Side-chain changes in a minibinder against a Microscilla STAS/SEC14 domain-containing protein

The starting design is an 85-residue helical minibinder that rests its first two helices against a STAS/SEC14 domain-containing protein from Microscilla. All structures and outcomes here are computed, and none is measured.

Target sequence: MLQELFNSDFCTISFNKSQQNIQIAWQTPPVAIENQDFKDSLSQLVLVIEAYQPVSLIINAEYFNFTIEPELQEWYQQNIITKYLEANIKKIGIIKPQDFVTGLSMEQMFKAVVSSGKISLSFFNDIDAVNDWLNEQEIAA

Starting design: MSEFEHRVELFKDWVEGILEMVAETIKELKNLKDKKDRKKILEVYEYLYKQLDKLEKEAKSEKSKKKLKKIRKQIDKRYEKFLSQ

The two are predicted to dock like this:
Amino acid sequence: MLQELFNSDFCTISFNKSQQNIQIAWQTPPVAIENQDFKDSLSQLVLVIEAYQPVSLIINAEYFNFTIEPELQEWYQQNIITKYLEANIKKIGIIKPQDFVTGLSMEQMFKAVVSSGKISLSFFNDIDAVNDWLNEQEIAA
Amino acid sequence: MSEFEHRVELFKDWVEGILEMVAETIKELKNLKDKKDRKKILEVYEYLYKQLDKLEKEAKSEKSKKKLKKIRKQIDKRYEKFLSQ
Repeated sequence: MLQELFNSDFCTISFNKSQQNIQIAWQTPPVAIENQDFKDSLSQLVLVIEAYQPVSLIINAEYFNFTIEPELQEWYQQNIITKYLEANIKKIGIIKPQDFVTGLSMEQMFKAVVSSGKISLSFFNDIDAVNDWLNEQEIAA
Repeated sequence: MSEFEHRVELFKDWVEGILEMVAETIKELKNLKDKKDRKKILEVYEYLYKQLDKLEKEAKSEKSKKKLKKIRKQIDKRYEKFLSQ
């Protein structure tokens, strides 16, 4: 059962008690998202993570249409990734953005995390694929 | 290192990563036979040049201008190869 914890023009943040995961779902806002809106949304995510101590995170970026420029990527590494690690989040599943440039920028932002091996992080086409992966079932390729 | 010089270094690393992913994407799309897929790659280059143009307008030191020129040459090389395909 999914419990909504935060809702804004830019995202919703929800807790799945049975799976012990948090899902942040980016929305199509009425105004263009800017750097501070991104930072504010992720600051809320950190507070929710600290409060609920999830084992995994789902980032639904399907409607995320904001190219994360290098300075903001550096901020994300220093302020958000560090919090994922401190909270012992083990898996992060990302539903790919529809916008191609946004998707490449996002992959670039997570490249260091993937190569570090400290968090298992993968990109998926839909929520069903993420849920299958999070359940750690052996599935033929 | 100045704040602007740091921005240029971050941009350089970001461009290198994006160009690597573009090369990988082109392989996955069977060398861009679909016009829709080719347009996606064009949009990436358009975005890279837009960001580079912005930084070049802001650059004041000769060191920064020279580094941005090197980054432009790197993008141009990959873009010219893409256009020839």

On binder helix 1, His6, Arg7, Leu10 and Trp14 cover the target's Pro70, Glu71 and Glu74, while Ile18 and Met21 meet target Leu104. Binder Thr25 joins Lys40, Ile41 and Val44 of helix 2 around target Phe100, and binder Tyr47 lies against target Thr67 and Val101. Every change is in the binder. Each mutant is built on and compared with the reference, the best design so far.

The first mutant combines Leu10Phe, Met21Phe and Val22Met. Leu10 touches target Pro70, Glu71 and Glu74, Met21 touches target Leu104, Glu107 and Gln108, and Val22 grazes that leucine. Predicted binding is essentially unaffected. Phe10 exchanges target Glu71 for Gln73 and Gln77, Met22 takes over the leucine contact from position 21, and binder Tyr47 gains a hydrogen bond to the target backbone. Gains and losses may cancel.

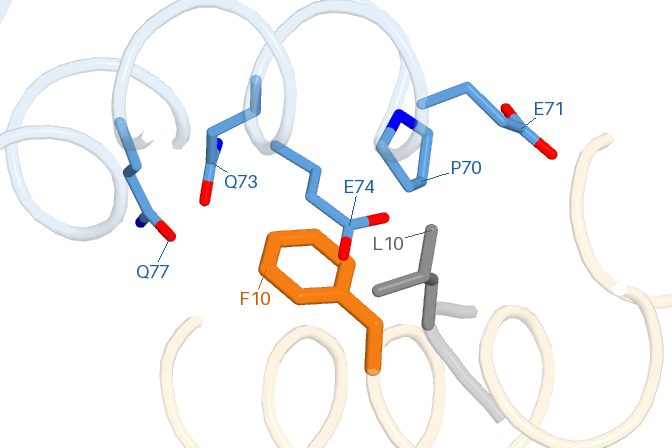
Leu10Phe beside target Pro70, Gln73 and Glu74, with the old side chain gray, the new one orange and target residues blue. Dashes in these pictures mark polar contacts in a single prediction; the discussion ignores those that don't recur across predictions.

His6Asn and Ile41Val shorten a histidine hydrogen-bonded to target Glu74 and an isoleucine set against target Phe100. With these changes, predicted affinity falls. Asn6 has no lasting contact and Val41 only brushes the ring, so lost reach at either site could be responsible.

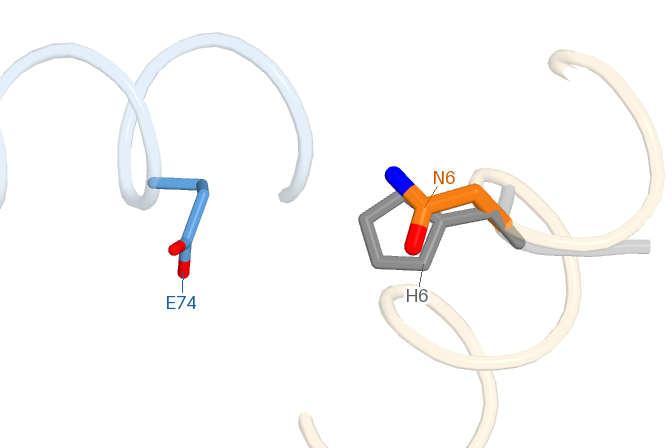
His6Asn beside target Glu74.

Arg7His replaces the salt-bridge partner of target Glu71, and Leu10Met the leucine over target Pro70, Glu71 and Glu74. In this mutant, modelled recognition is poorer than in the reference. His7 still touches its glutamate but forms no salt bridge, and Met10 retains only target Glu74. Thinner coverage of this patch may explain the decline.

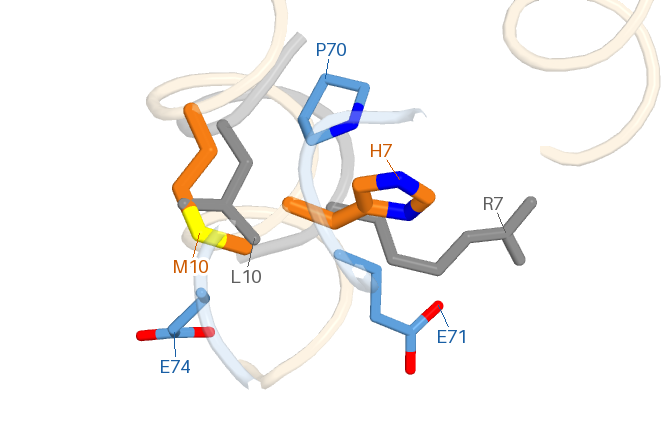
Leu10Met and Arg7His with target Pro70, Glu71 and Glu74.

Lys40Phe and Tyr47Phe alter helix 2, where the lysine meets target Phe100 and the tyrosine meets target Thr67 and Val101. Grafting them onto the reference loosens its predicted grip. Both new rings keep those partners, so the contacts do not explain the loss.

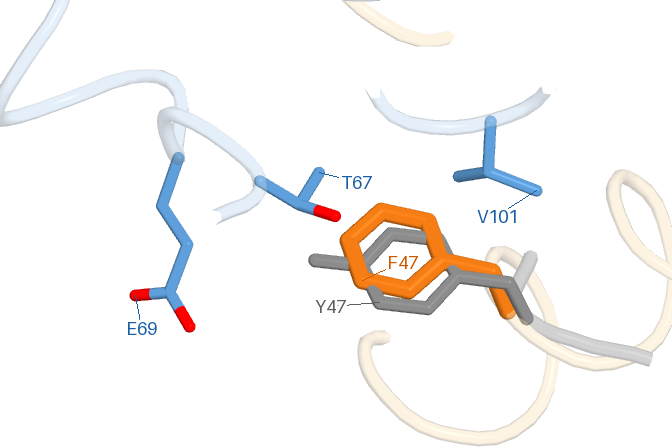
Tyr47Phe near target Thr67, Glu69 and Val101.

Here Leu10Gln and Lys40Val are examined, replacing the leucine by target Pro70 and the lysine by target Phe100. Predicted binding is greatly diminished. The binder cannot be placed reliably, leaving its new contacts unknown. A polar amide may suit the leucine's packed site poorly, though the shorter valine could also contribute.

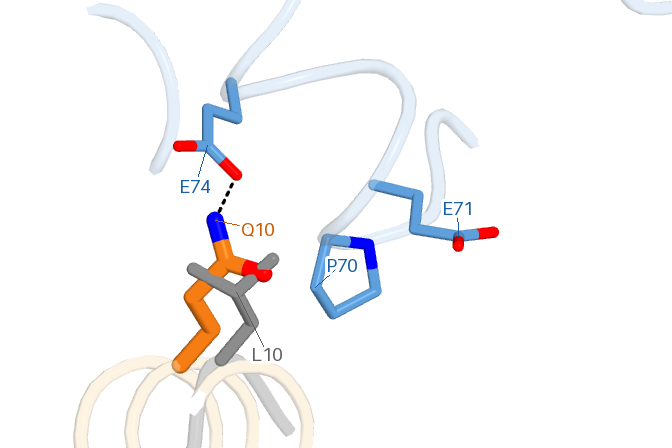
Leu10Gln with target Pro70, Glu71 and Glu74.

Asp13Asn changes a helix 1 residue that skims target Gln108, while Tyr47Arg removes the ring on target Thr67 and Val101. With this pair, computed affinity falls. The drop comes although Arg47 hydrogen-bonds to target Thr67 and forms a salt bridge with target Asp99, and Asn13 stays peripheral. The new polar pairs may not repay the cost of shedding water.

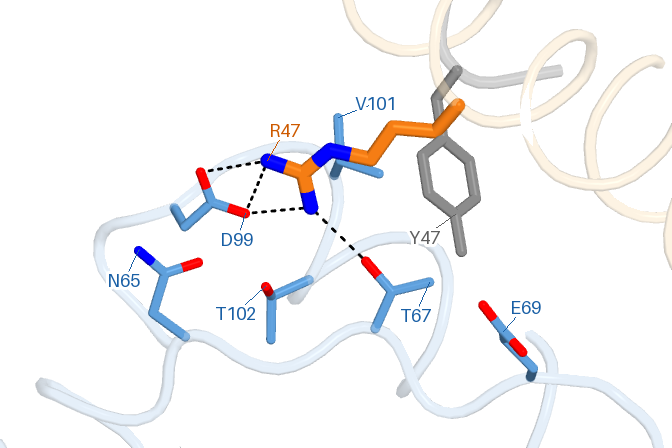
Tyr47Arg among target Thr67, Asp99 and Val101.

Trp14Tyr replaces a bulky helix 1 ring whose only partner is target Pro70. Predicted recognition is improved, and this mutant becomes the reference. Tyr14 keeps the proline, adds target Gln73, Ser105 and Gln108, and hydrogen-bonds to the serine. The smaller ring probably fits better between the two helical stretches of the target, where its hydroxyl finds a partner.

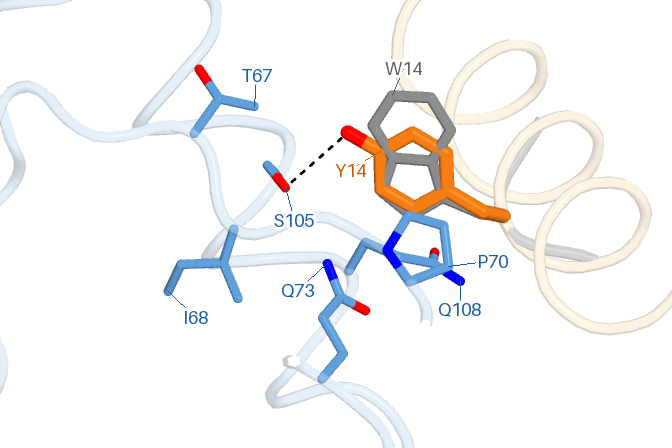
Trp14Tyr among target Pro70, Gln73, Ser105 and Gln108.

Ile41Trp enlarges a helix 2 side chain that leans on target Phe100. Placing it in the reference greatly loosens the modelled grip. Trp41 reaches target Leu104 as well, but binder Thr25 loses its contact with target Phe100. The indole may crowd a site that is already filled.

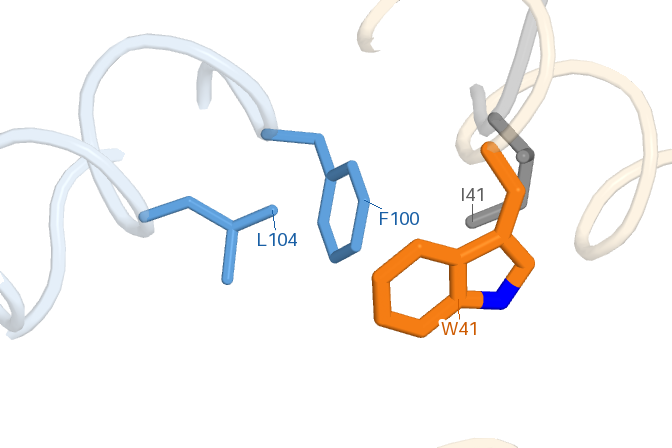
Ile41Trp beside target Phe100 and Leu104.

Next, Glu20Asp and Met21Leu are examined on helix 1. The glutamate forms a salt bridge with target Lys111, and the methionine lies across target Leu104, Glu107 and Gln108. Predicted binding is enhanced, and both changes are carried forward. Asp20 loses the bridge, while Leu21 keeps the methionine's partners. Leucine may fill the site at a lower cost in flexibility, but neither change is tested alone.

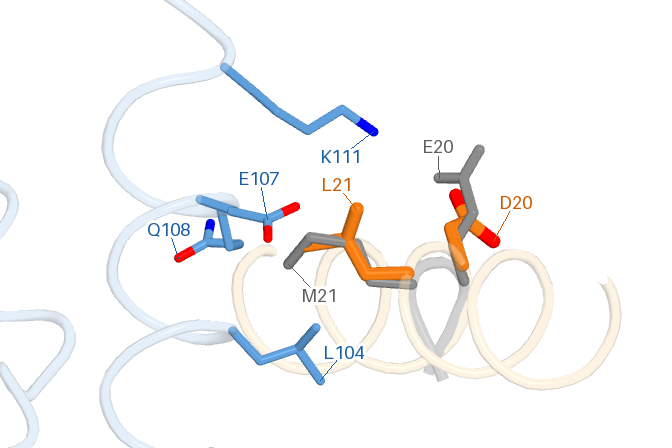
Met21Leu and Glu20Asp with target Leu104, Glu107, Gln108 and Lys111.

Arg7Asn removes the positive charge paired with target Glu71. With it, expected affinity stays about where it was, and the reference stands. Asn7 touches and hydrogen-bonds to the same glutamate, suggesting that a neutral donor can substitute for the salt bridge.

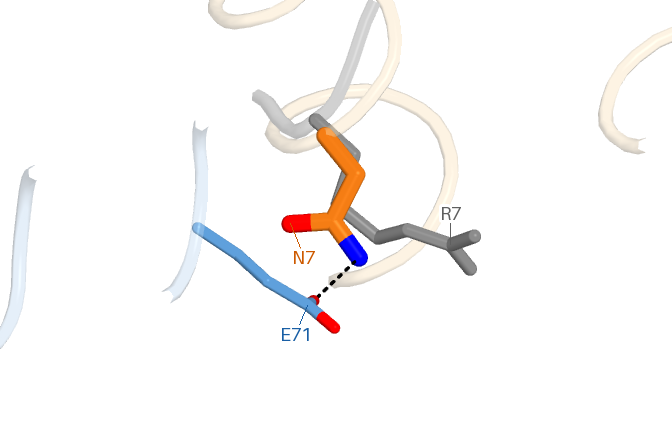
Arg7Asn beside target Glu71.

Arg7Trp, Leu10His and Leu21Ile replace residues touching target Glu71, the target's Pro70 patch and its Leu104 patch, respectively. In this mutant, predicted recognition is far poorer than in the reference. No dependable bound arrangement emerges. Bulk at position 7, polarity at 10 and branching near the backbone at 21 are all possible causes.

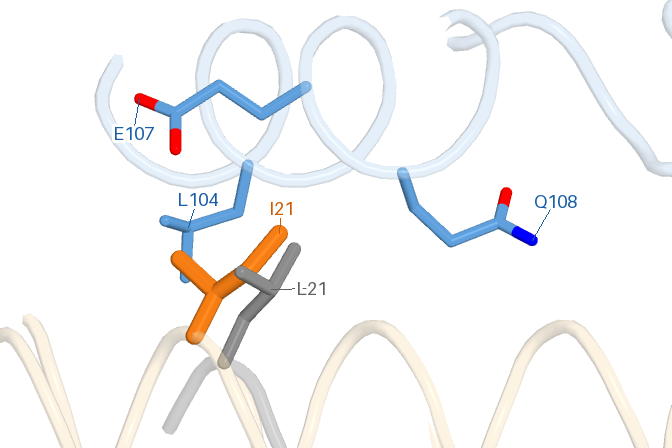
Leu21Ile with target Leu104, Glu107 and Gln108.

Leu10Phe, Ile41Lys and Gln51Phe change the leucine by target Pro70, the isoleucine on target Phe100 and a helix 2 glutamine that grazes target Glu69. Grafting them onto the reference sharply weakens its computed grip. Both new rings find target Pro70, but Lys41 makes no stable contact, binder Tyr14 no longer packs against target Ser105, and binder Glu43 sits near the like-charged target Asp99. Putting a charge in place of hydrophobic packing at position 41 plausibly contributes.

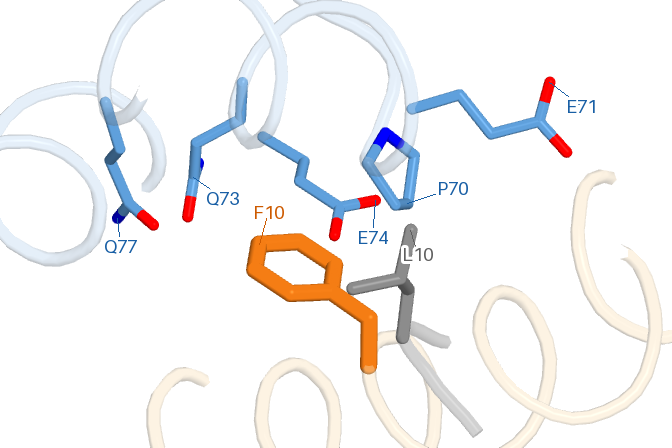
Leu10Phe near target Pro70, Gln73 and Glu74.

Here Lys27Arg is examined, at a helix 1 position with no regular target partner. Predicted binding is essentially unaffected, and the change is not kept. Arg27 preserves the charge and likewise stays out of the interface.

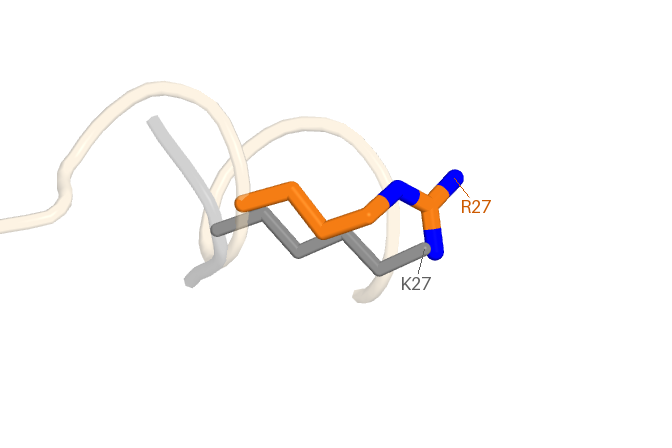
Lys27Arg, with no target residue close enough to draw.

Phe11Leu alters a helix 1 residue that brushes target Pro70, while Leu29Ile in a loop and Lys35Pro in helix 2 alter residues outside the interface. With all three, predicted affinity rises, and the mutant becomes the reference. The new residues add no contacts, and binder Leu10 loses its packing against target Pro70. The contacts leave this gain unexplained.

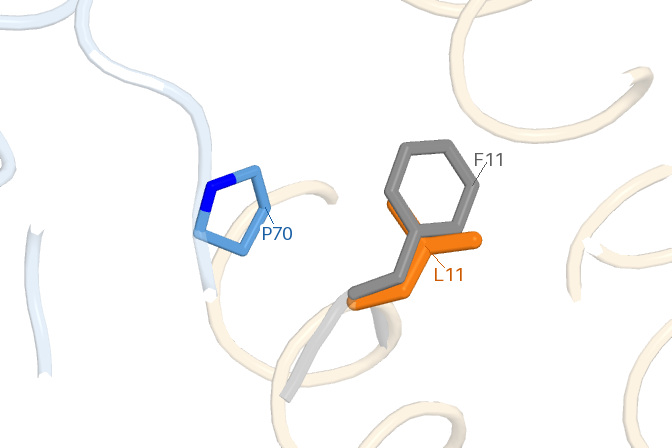
Phe11Leu beside target Pro70.

Leu10Met, Tyr14Phe and Tyr47Phe replace the leucine on target Glu71 and Glu74, the tyrosine bonded to target Ser105, and the tyrosine on target Thr67 and Val101. Modelled recognition is poorer than in the reference. Met10 and Phe47 keep the old partners, but Phe14 loses the serine entirely. This fits a role for the Tyr14 hydroxyl, although the other two changes also appear in earlier mutants predicted to be weaker.

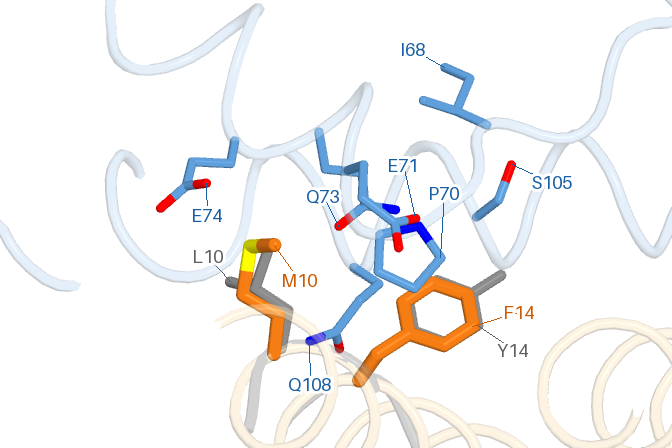
Tyr14Phe and Leu10Met with target Pro70, Glu74, Ser105 and Gln108.

Thr25Ala trims a helix 1 residue resting on target Phe100. Adding it leaves the predicted grip about unchanged, and the reference is retained. Ala25 still touches the ring, so a methyl group appears sufficient.

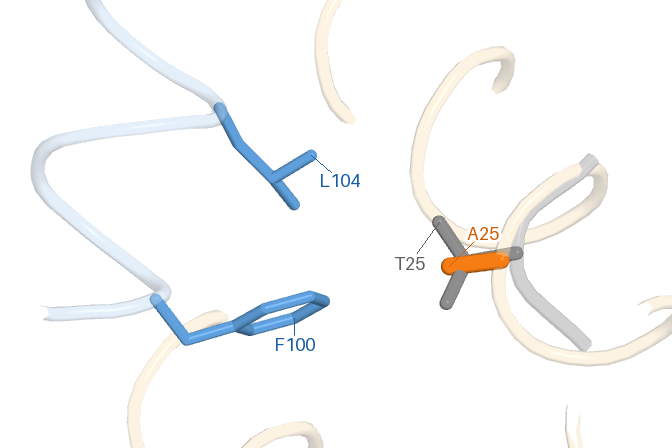
Thr25Ala beside target Phe100 and Leu104.

Thr25Ala, at the same contact with target Phe100, is now examined with Leu42Asn and Gln74Leu, which replace noncontacting residues of binder helices 2 and 3. Computed binding is little affected, and none is adopted. Ala25 holds its contact and the other two remain off the interface, which probably explains the tolerance.

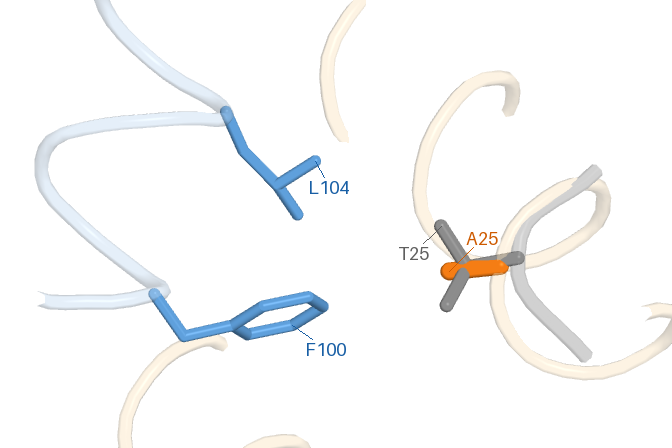
Thr25Ala with target Phe100 and Leu104.

The best design overall carries Phe11Leu, Trp14Tyr, Glu20Asp, Met21Leu, Leu29Ile and Lys35Pro, and is predicted to bind far better than the start. Its confidently modelled interface also includes a salt bridge from binder Lys54 to target Glu69.

Final design: MSEFEHRVELLKDYVEGILDLVAETIKEIKNLKDPKDRKKILEVYEYLYKQLDKLEKEAKSEKSKKKLKKIRKQIDKRYEKFLSQ

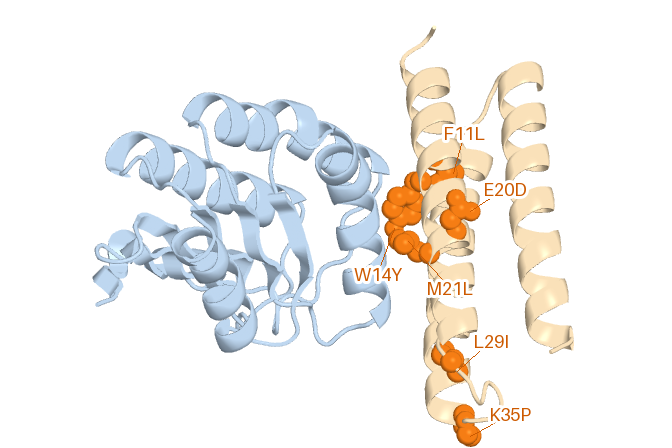
The final complex, with the target pale blue, the binder pale orange and side chains that differ from the start as orange spheres.

The predictions favor a tyrosine at binder position 14, spanning target Pro70 to Gln108 and hydrogen-bonding to target Ser105, the only gain traced to a single change. Around target Phe100 and Leu104 they favor moderately sized aliphatic side chains, supplied by binder Ile18, Leu21, Ile41 and Val44, with threonine or alanine at 25. Target Glu71 and Glu74 are served by hydrogen-bond donors, arginine or asparagine at binder position 7 and histidine at 6, next to a nonpolar leucine at 10. Binder Lys40 and Tyr47 are best retained, though their replacements are only tested in combination.

The predictions argue against tryptophan at binder position 41 and, less directly, against a charge there, polar residues at 10 and loss of the Tyr14 hydroxyl. Salt bridges to target Glu71 and Lys111 appear dispensable, and added contacts alone do not ensure stronger predicted binding.